# Mutating a nanobody against the UPF0235 protein MGEO_18590

A loop glutamate, within reach of all three complementarity-determining regions (CDRs) of the starting nanobody, was the most distinctive residue of this site on MGEO_18590, a UPF0235 protein from Rhodobacterales. Every structure and outcome described here came from a prediction, and none was measured at the bench.

Target sequence: MSKNSLASFAQSGATLAVRVTPNARANKVEIEDETIKISVTAPPADGKANAAVIKLLSKALGVAKTRLNLVQGHKGRDKVFRLD

Starting nanobody: EVQLVESGGGLVQAGDSLRLSCTASGRTSGIFSTAWFRQAPGKEREFVSVIRPLSSSTDYADSVRGRFSISADSAKNTVYLQMNSLKPEDTAVYYCAVSTTSTLGSGKDESVYNHWGQGTQVTVSS

Modelled complex:
């Protein structure tokens, strides 16, 4: 998914639920029904998947990474972010 | 925030067609899905149909599949529900609803939708 592909969802105060697949064949951002699905090549260990998710999601939204705050799901594949 | 207004309801005879409109105003960007629900007197509100613009998918309750069709006109910020071959059991208040947050819930569950219209009455006489 290209840069700014989710820019219409980049409103301050928005909450964004994502489902993450680590160790994927390719990095990918897609919408499945009402859920953002993010695949990352990074492994789940040592926060590497979370960092990759933040990078991909911020690029898709067209916002700085520092505006995304992980508020739920630090260790799980189902995560919720708040956009400041 | 987004505001939704339904229109197009009315009194029709069984077998007739009717088209409902749901027009969004205010903040209309960032909509994940738009759905129609309906509530008949004395019954729980039930899912009718959903359209998801980003995934280009639609879905319908089994009771209306093949008779109802959901579509969107993004230039007018309007979602339509075309209702064909109407039956008396389709009599209800029809509500449109949108989800402006991404969720992990089912799109047929009304808890997914965080903005709702006021409803429009559809009455189908035999």

Residues were numbered sequentially along each chain, without an antibody numbering scheme. On the target, that glutamate, Glu34, formed an acidic pair with Asp33. Nearby lay a helix bearing Ser8 and Phe9, and strands that included Thr15 to Arg19, Ile31, Thr35, Ile36 and Asp78 to Val80.

In the binder's CDR1, Arg27 and Ser33 hydrogen-bonded to target Gln11 and Glu34, respectively, and Phe32 lay against Phe9, Glu34 and Ile36. In CDR2, Arg52 formed salt bridges with the acidic pair, and Leu54 met target Phe9 and Ile31. In CDR3, Ser102 and Thr103 made backbone hydrogen bonds to the target, while Leu104 rested on its strands.

1. The triple mutation S29L/G30L/L54Y scored below the starting design. Binder Ser29 and Gly30 had only grazed the target helix, while Leu54 had made hydrophobic contact with Phe9 and Ile31. The variant could not be placed reliably. All three replacements added bulk, so crowding near the helix was plausible, but no single mutation could be blamed.

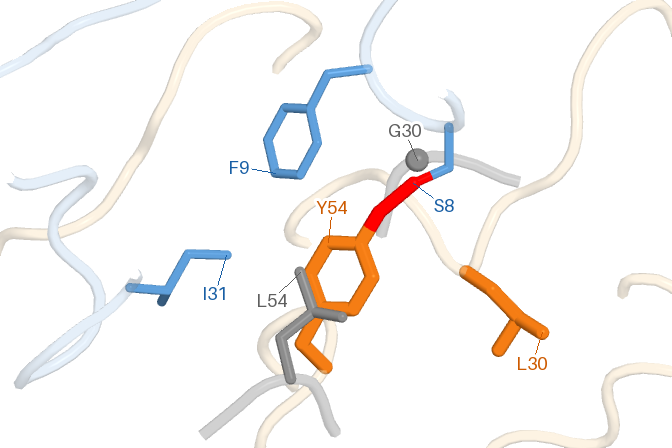
L54Y and G30L beside target Ser8, Phe9 and Ile31, with old side chains in gray, new ones in orange and target residues in blue. Only one of the repeated predictions is pictured each time, with dashes for its possible hydrogen bonds; the text follows the consensus of the predictions, so the two can differ.

2. L104W, in CDR3, was expected to reduce affinity, and the starting sequence remained the working design. The binder's leucine had rested on target Ala17 and Asp78, whereas tryptophan left the binding geometry uncertain. Its rigid double ring may have been too large or the wrong shape for this strand surface.

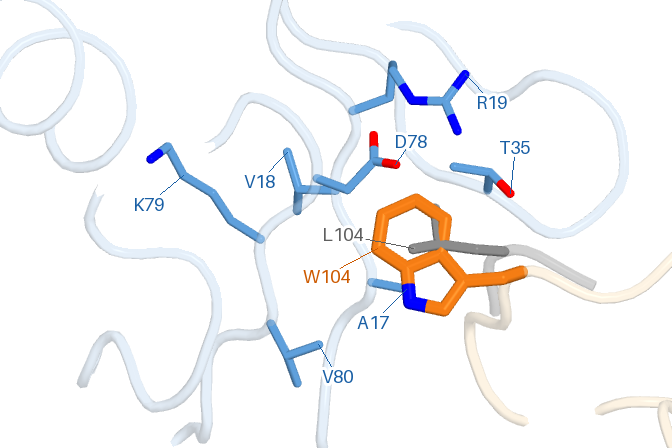
L104W among target Ala17, Val18, Arg19, Thr35 and Asp78 to Val80.

3. A design carrying R27Q/F32L/S55N scored below the working design. It shortened the arginine that had bonded to target Gln11, removed the ring that had met Phe9, Glu34 and Ile36, and enlarged a serine at the edge of Ile31 and Asp33. No dependable complex emerged. Lost reach in CDR1 was a possible cause, though the three effects could not be separated.

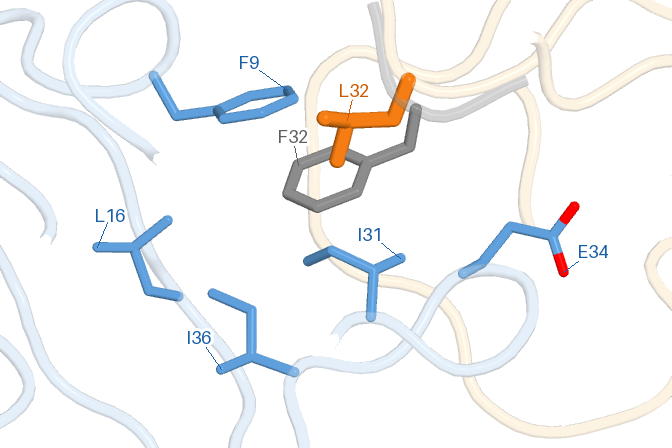
F32L, superimposed on the earlier design's pose, near target Phe9, Leu16, Ile31, Glu34 and Ile36.

4. With F32Q/T101Q/S102L, affinity was expected to fall, and the mutations were dropped. Binder Thr101 had made little contact, but Phe32 had occupied a largely hydrophobic patch and Ser102 had bonded to the backbone of target Ala17. The new contacts could not be trusted. Making position 32 polar or removing the serine hydroxyl could each have contributed.

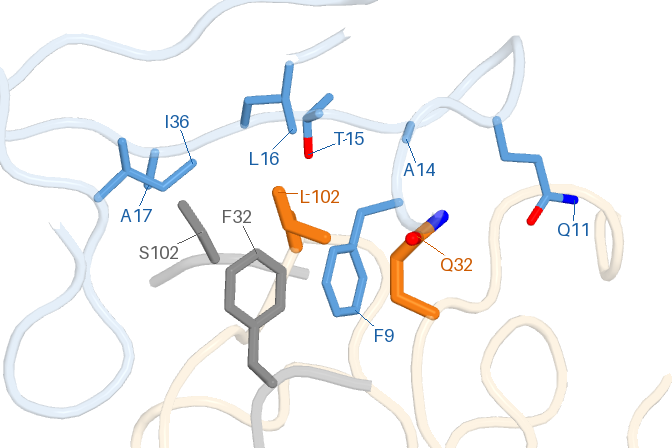
S102L and F32Q with target Phe9, Gln11, Ala14 to Ala17 and Ile36.

5. L104F was expected to enhance affinity and entered the working design. Where leucine had reached only target Ala17 and Asp78, phenylalanine also covered Val18, Arg19, Thr35 and Lys79, and binder Ser102 settled against Ala17. A flat ring can lie across the carbon-rich parts of even charged residues. Given the tryptophan result, a single ring seemed to offer wider coverage while still fitting.

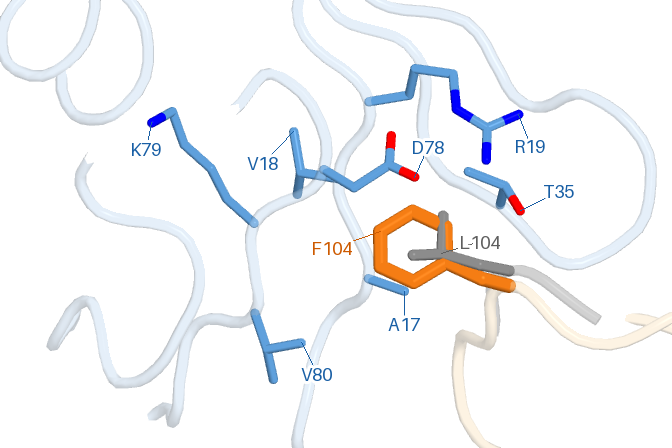
L104F against target Ala17, Val18, Arg19, Thr35 and Asp78 to Val80.

6. The F104Q design scored far below the working design, so phenylalanine stayed. The ring had spanned the target strands carrying Ala17, Thr35 and Asp78, and with glutamine the nanobody had no convincing placement. Although this patch included charged residues, it apparently favored a nonpolar face over a flexible, hydrogen-bonding amide.

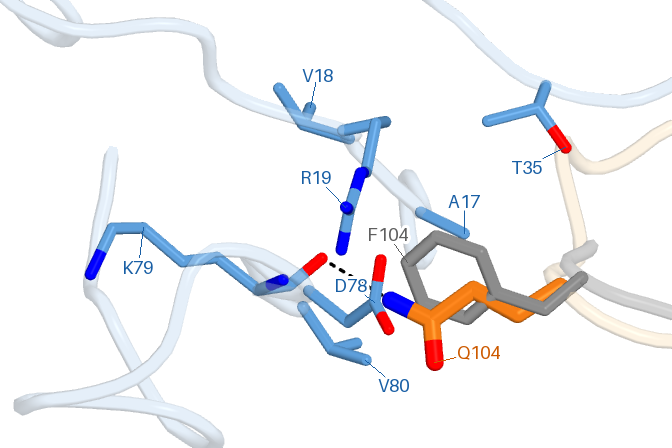
F104Q facing target Ala17 to Arg19, Thr35 and Asp78 to Val80.

7. S99M, in CDR3, scored above the working design and was carried forward. Serine had scarcely reached target Glu34, while the longer methionine lay against it, plausibly along its nonpolar portion. Binder Thr101 gained a hydrogen bond to the target's Thr15 backbone, and Phe32 and Arg52 picked up contact with target Ile36 and Glu34, respectively. In exchange, binder Ser33 stopped packing against Glu34, and Ser102 lost its contact with Leu16 and a bond to the Glu34 backbone. The benefit may have involved this whole rearrangement.

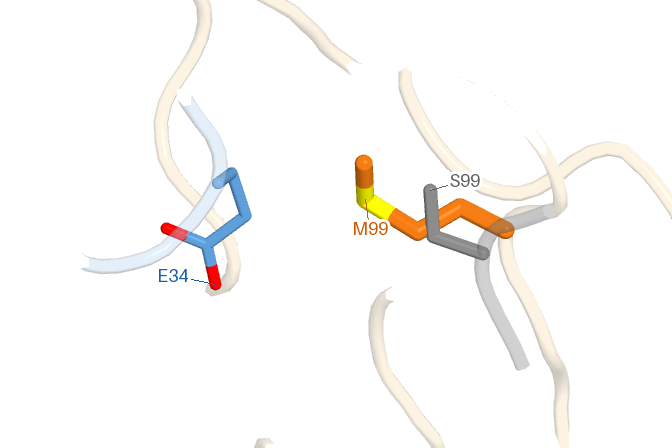
S99M next to target Glu34.

8. T100P was expected to reduce affinity sharply and was not kept. Binder Thr100 had only brushed target Phe9, so its direct contact did not explain the result, and the variant's pose was unresolved. Proline restricts backbone angles and lacks an amide hydrogen, so it may have distorted CDR3 just ahead of the residues that gripped the target.

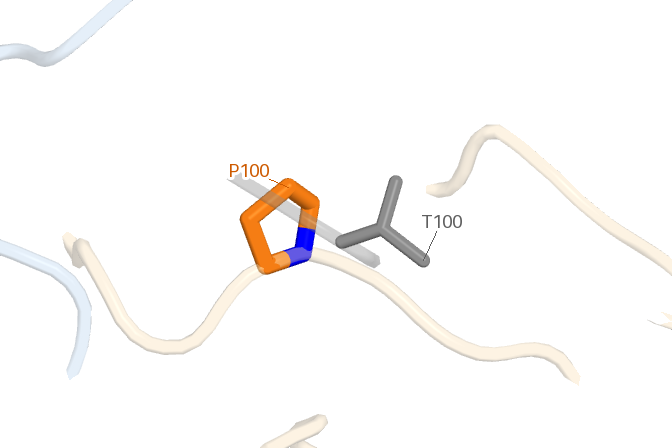
T100P overlaid on the earlier design's pose, with no target residue close enough to draw.

9. Together, P53R/S55A/G105R scored above the working design, and all three were adopted. Binder Pro53 had lacked any steady contact, but Arg53 hydrogen-bonded to target Ser8 and leaned on Phe9. Ala55 sat against target Asp33, which serine had only skimmed, while position 105 remained at the fringe of Glu34.

Elsewhere, binder Phe32 traded target Ile36 for Leu16, and binder Ser33 lost its hydrogen bond to Glu34. At target Thr15, Thr101 exchanged a hydrogen bond for packing and Ser102 gained a backbone-to-backbone bond. The new CDR2 contacts offered a reasonable explanation, but none of these mutations was tested alone.

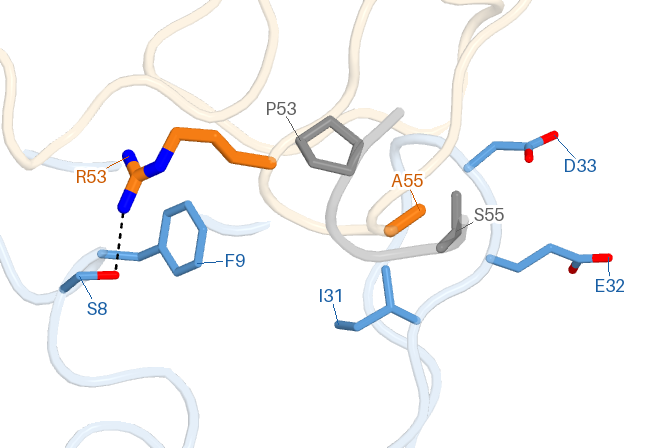
S55A and P53R with target Ser8, Phe9, Ile31, Glu32 and Asp33.

10. The combination R53G/L54G/T103A scored far below the working design and was discarded. It stripped away the CDR2 side chains that had engaged target Ser8, Phe9 and Ile31, and trimmed the threonine lying against Glu34. No well-defined complex remained. Lost contact area and the extra flexibility of adjacent glycines were both plausible causes, and a share for T103A could not be excluded.

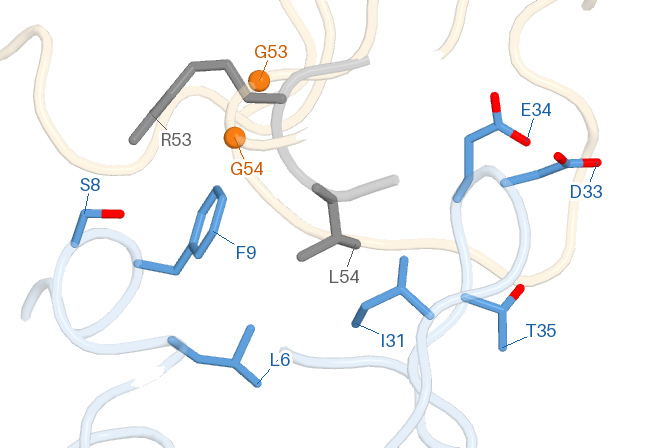
L54G and R53G, placed on the earlier design's pose, near target Leu6, Ser8, Phe9, Ile31 and Asp33 to Thr35.

11. T101Y was expected to enhance affinity, and tyrosine joined the working design. The contacts did not explain why: the binder's threonine had sat against target Thr15, whereas tyrosine made only glancing contact with it.

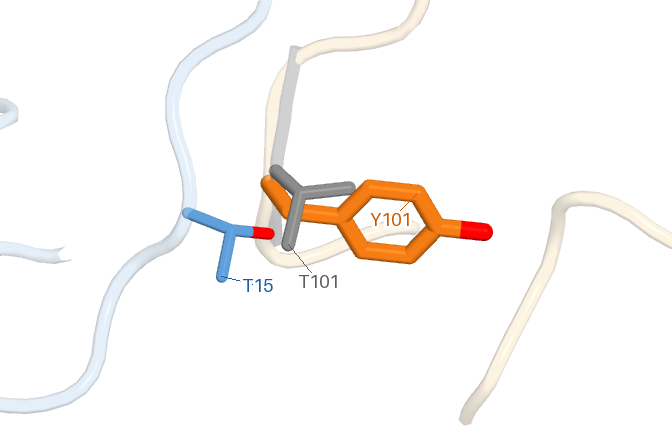
T101Y beside target Thr15.

12. For G107P, a large reduction in affinity was expected, and glycine was retained. The backbone of binder Gly107 had hydrogen-bonded to target Glu34. Proline pressed against Glu34 without that bond, and binder Thr103 lost its own packing there. Because proline cannot donate a backbone hydrogen bond, the result suggested that simple contact was a poor substitute for a polar partner at this spot.

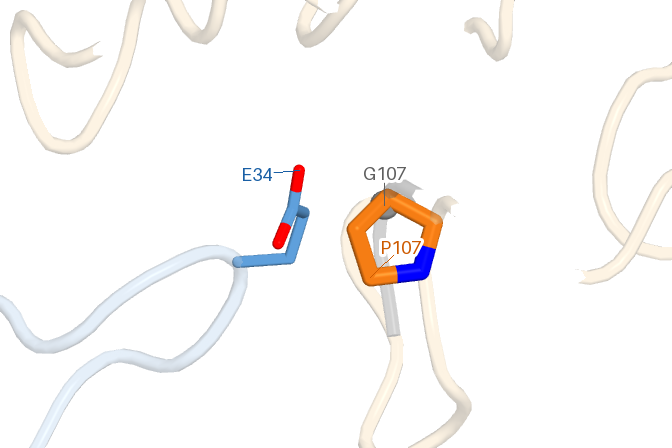
G107P alongside target Glu34.

13. Y101P scored far below the working design, which kept its tyrosine. Neither side chain made much contact with target Thr15, but with proline the neighboring binder Ser102 lost its backbone pairing with that residue. CDR1 contacts also changed: Ser29 gained a backbone hydrogen bond to target Ser8, and Phe32 left Leu16 for Ile31 and Glu34. Proline probably disturbed the alignment of CDR3 with the target strand.

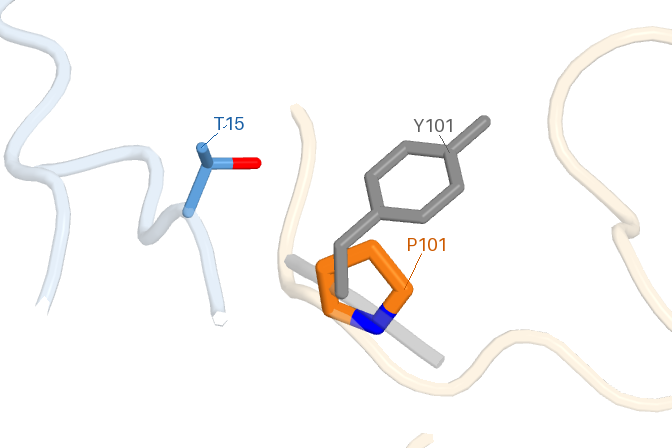
Y101P near target Thr15.

14. T103S scored about level with the working design, so threonine stayed. Serine preserved the backbone hydrogen bonds to target Glu34 and Thr35 but gave up packing against Glu34, while binder Ser29 gained a hydrogen bond to Gln11. The backbone at position 103 seemed to matter more than threonine's methyl group.

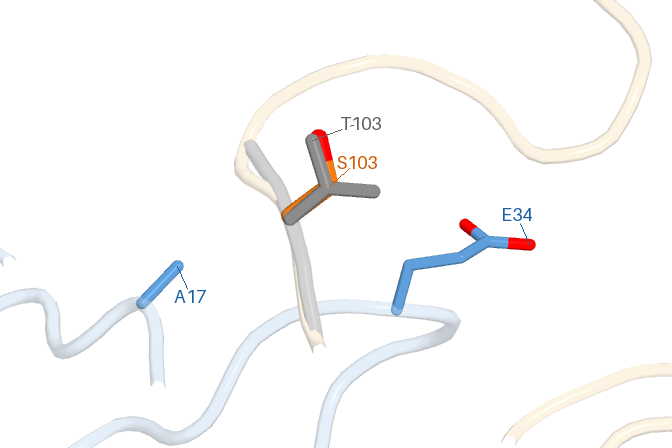
T103S with target Ala17 and Glu34.

15. The CDR1 mutation F32I was expected to reduce affinity and was set aside. Phenylalanine had bridged target Phe9 on the helix and Leu16 on a strand, while isoleucine reached only Phe9. Hydrophobic character alone appeared insufficient without the ring's reach and shape. That reading also fitted the earlier combinations containing leucine or glutamine here.

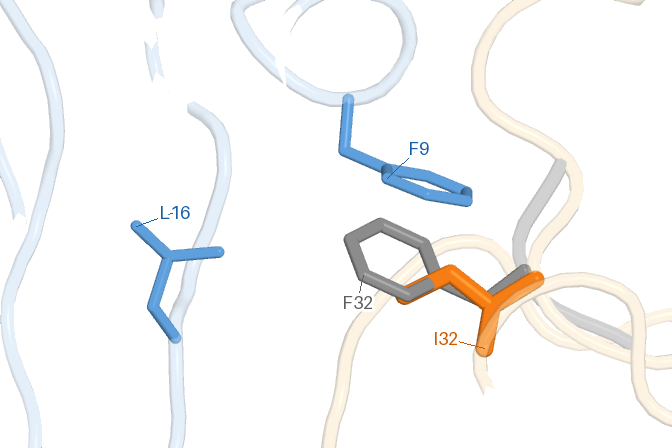
F32I near target Phe9 and Leu16.

16. R52E, a charge reversal in CDR2, scored far below the working design and was rejected. Arginine had formed salt bridges with target Asp33 and Glu34, and glutamate yielded no credible binding arrangement. The likely reason was electrostatic, since a negative side chain would both forfeit those bridges and repel the acidic loop.

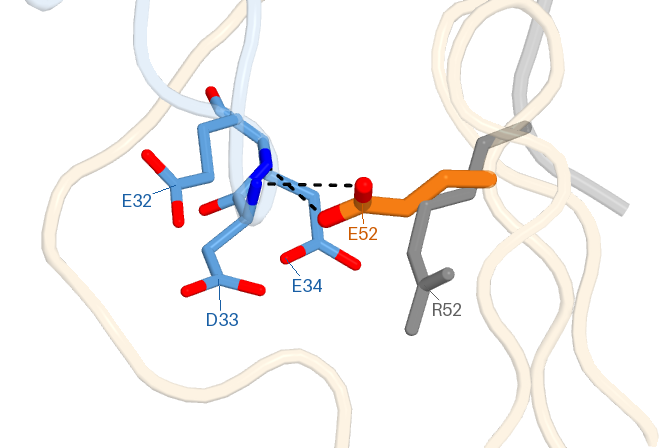
R52E facing target Glu32, Asp33 and Glu34.

17. A55R was expected to reduce affinity greatly, and alanine remained. The binder's small methyl group had fitted against target Asp33, but arginine merely brushed Glu30 and Ile31. Binder Arg53 also lost its hydrogen bond to target Ser8, although Ser29 gained one to Gln11 and Ser102 met Ile36. Despite the nearby acids, no new salt bridge formed, perhaps because the long side chain could not fit where alanine had.

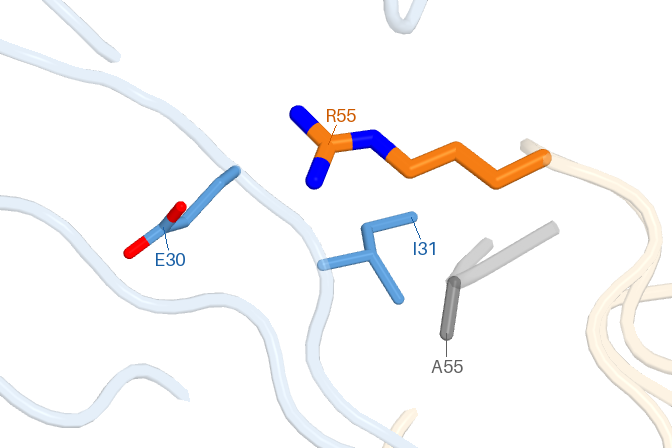
A55R near target Glu30 and Ile31, with the old binder superimposed on the new pose.

The best design overall carried P53R/S55A/S99M/T101Y/L104F/G105R. It scored far above the starting nanobody, and its interface was predicted with confidence.

Final nanobody: EVQLVESGGGLVQAGDSLRLSCTASGRTSGIFSTAWFRQAPGKEREFVSVIRRLASSTDYADSVRGRFSISADSAKNTVYLQMNSLKPEDTAVYYCAVMTYSTFRSGKDESVYNHWGQGTQVTVSS

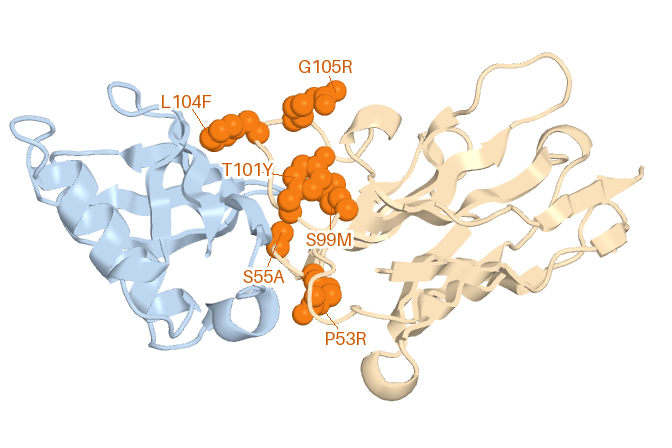
The whole final complex, with the target in pale blue, the binder in pale orange and side chains that differ from the start as orange spheres.

The predictions favored a binder with two phenylalanine anchors: one at position 104, lying across the target strands around Ala17 and Asp78, and one at position 32, bridging target Phe9 and Leu16. Around the acidic loop, they favored a positive Arg52 for salt bridges, a long nonpolar Met99 against target Glu34, and Gly107 with its backbone free to bond. Binder Arg53 and Leu54 met the helix and a small Ala55 met Asp33, although support for these came largely from combined mutations. In CDR3, Ser102 and Thr103 supplied backbone hydrogen bonds, with serine about as good at 103. Tyrosine was preferred at 101 for reasons the contacts left open, and the contribution of Arg105 was unknown.

The changes to avoid, on these predictions, were proline at binder positions 100, 101 or 107, a negative charge at 52, arginine at 55, loss of the ring at 32, and either bulky tryptophan or polar glutamine at 104.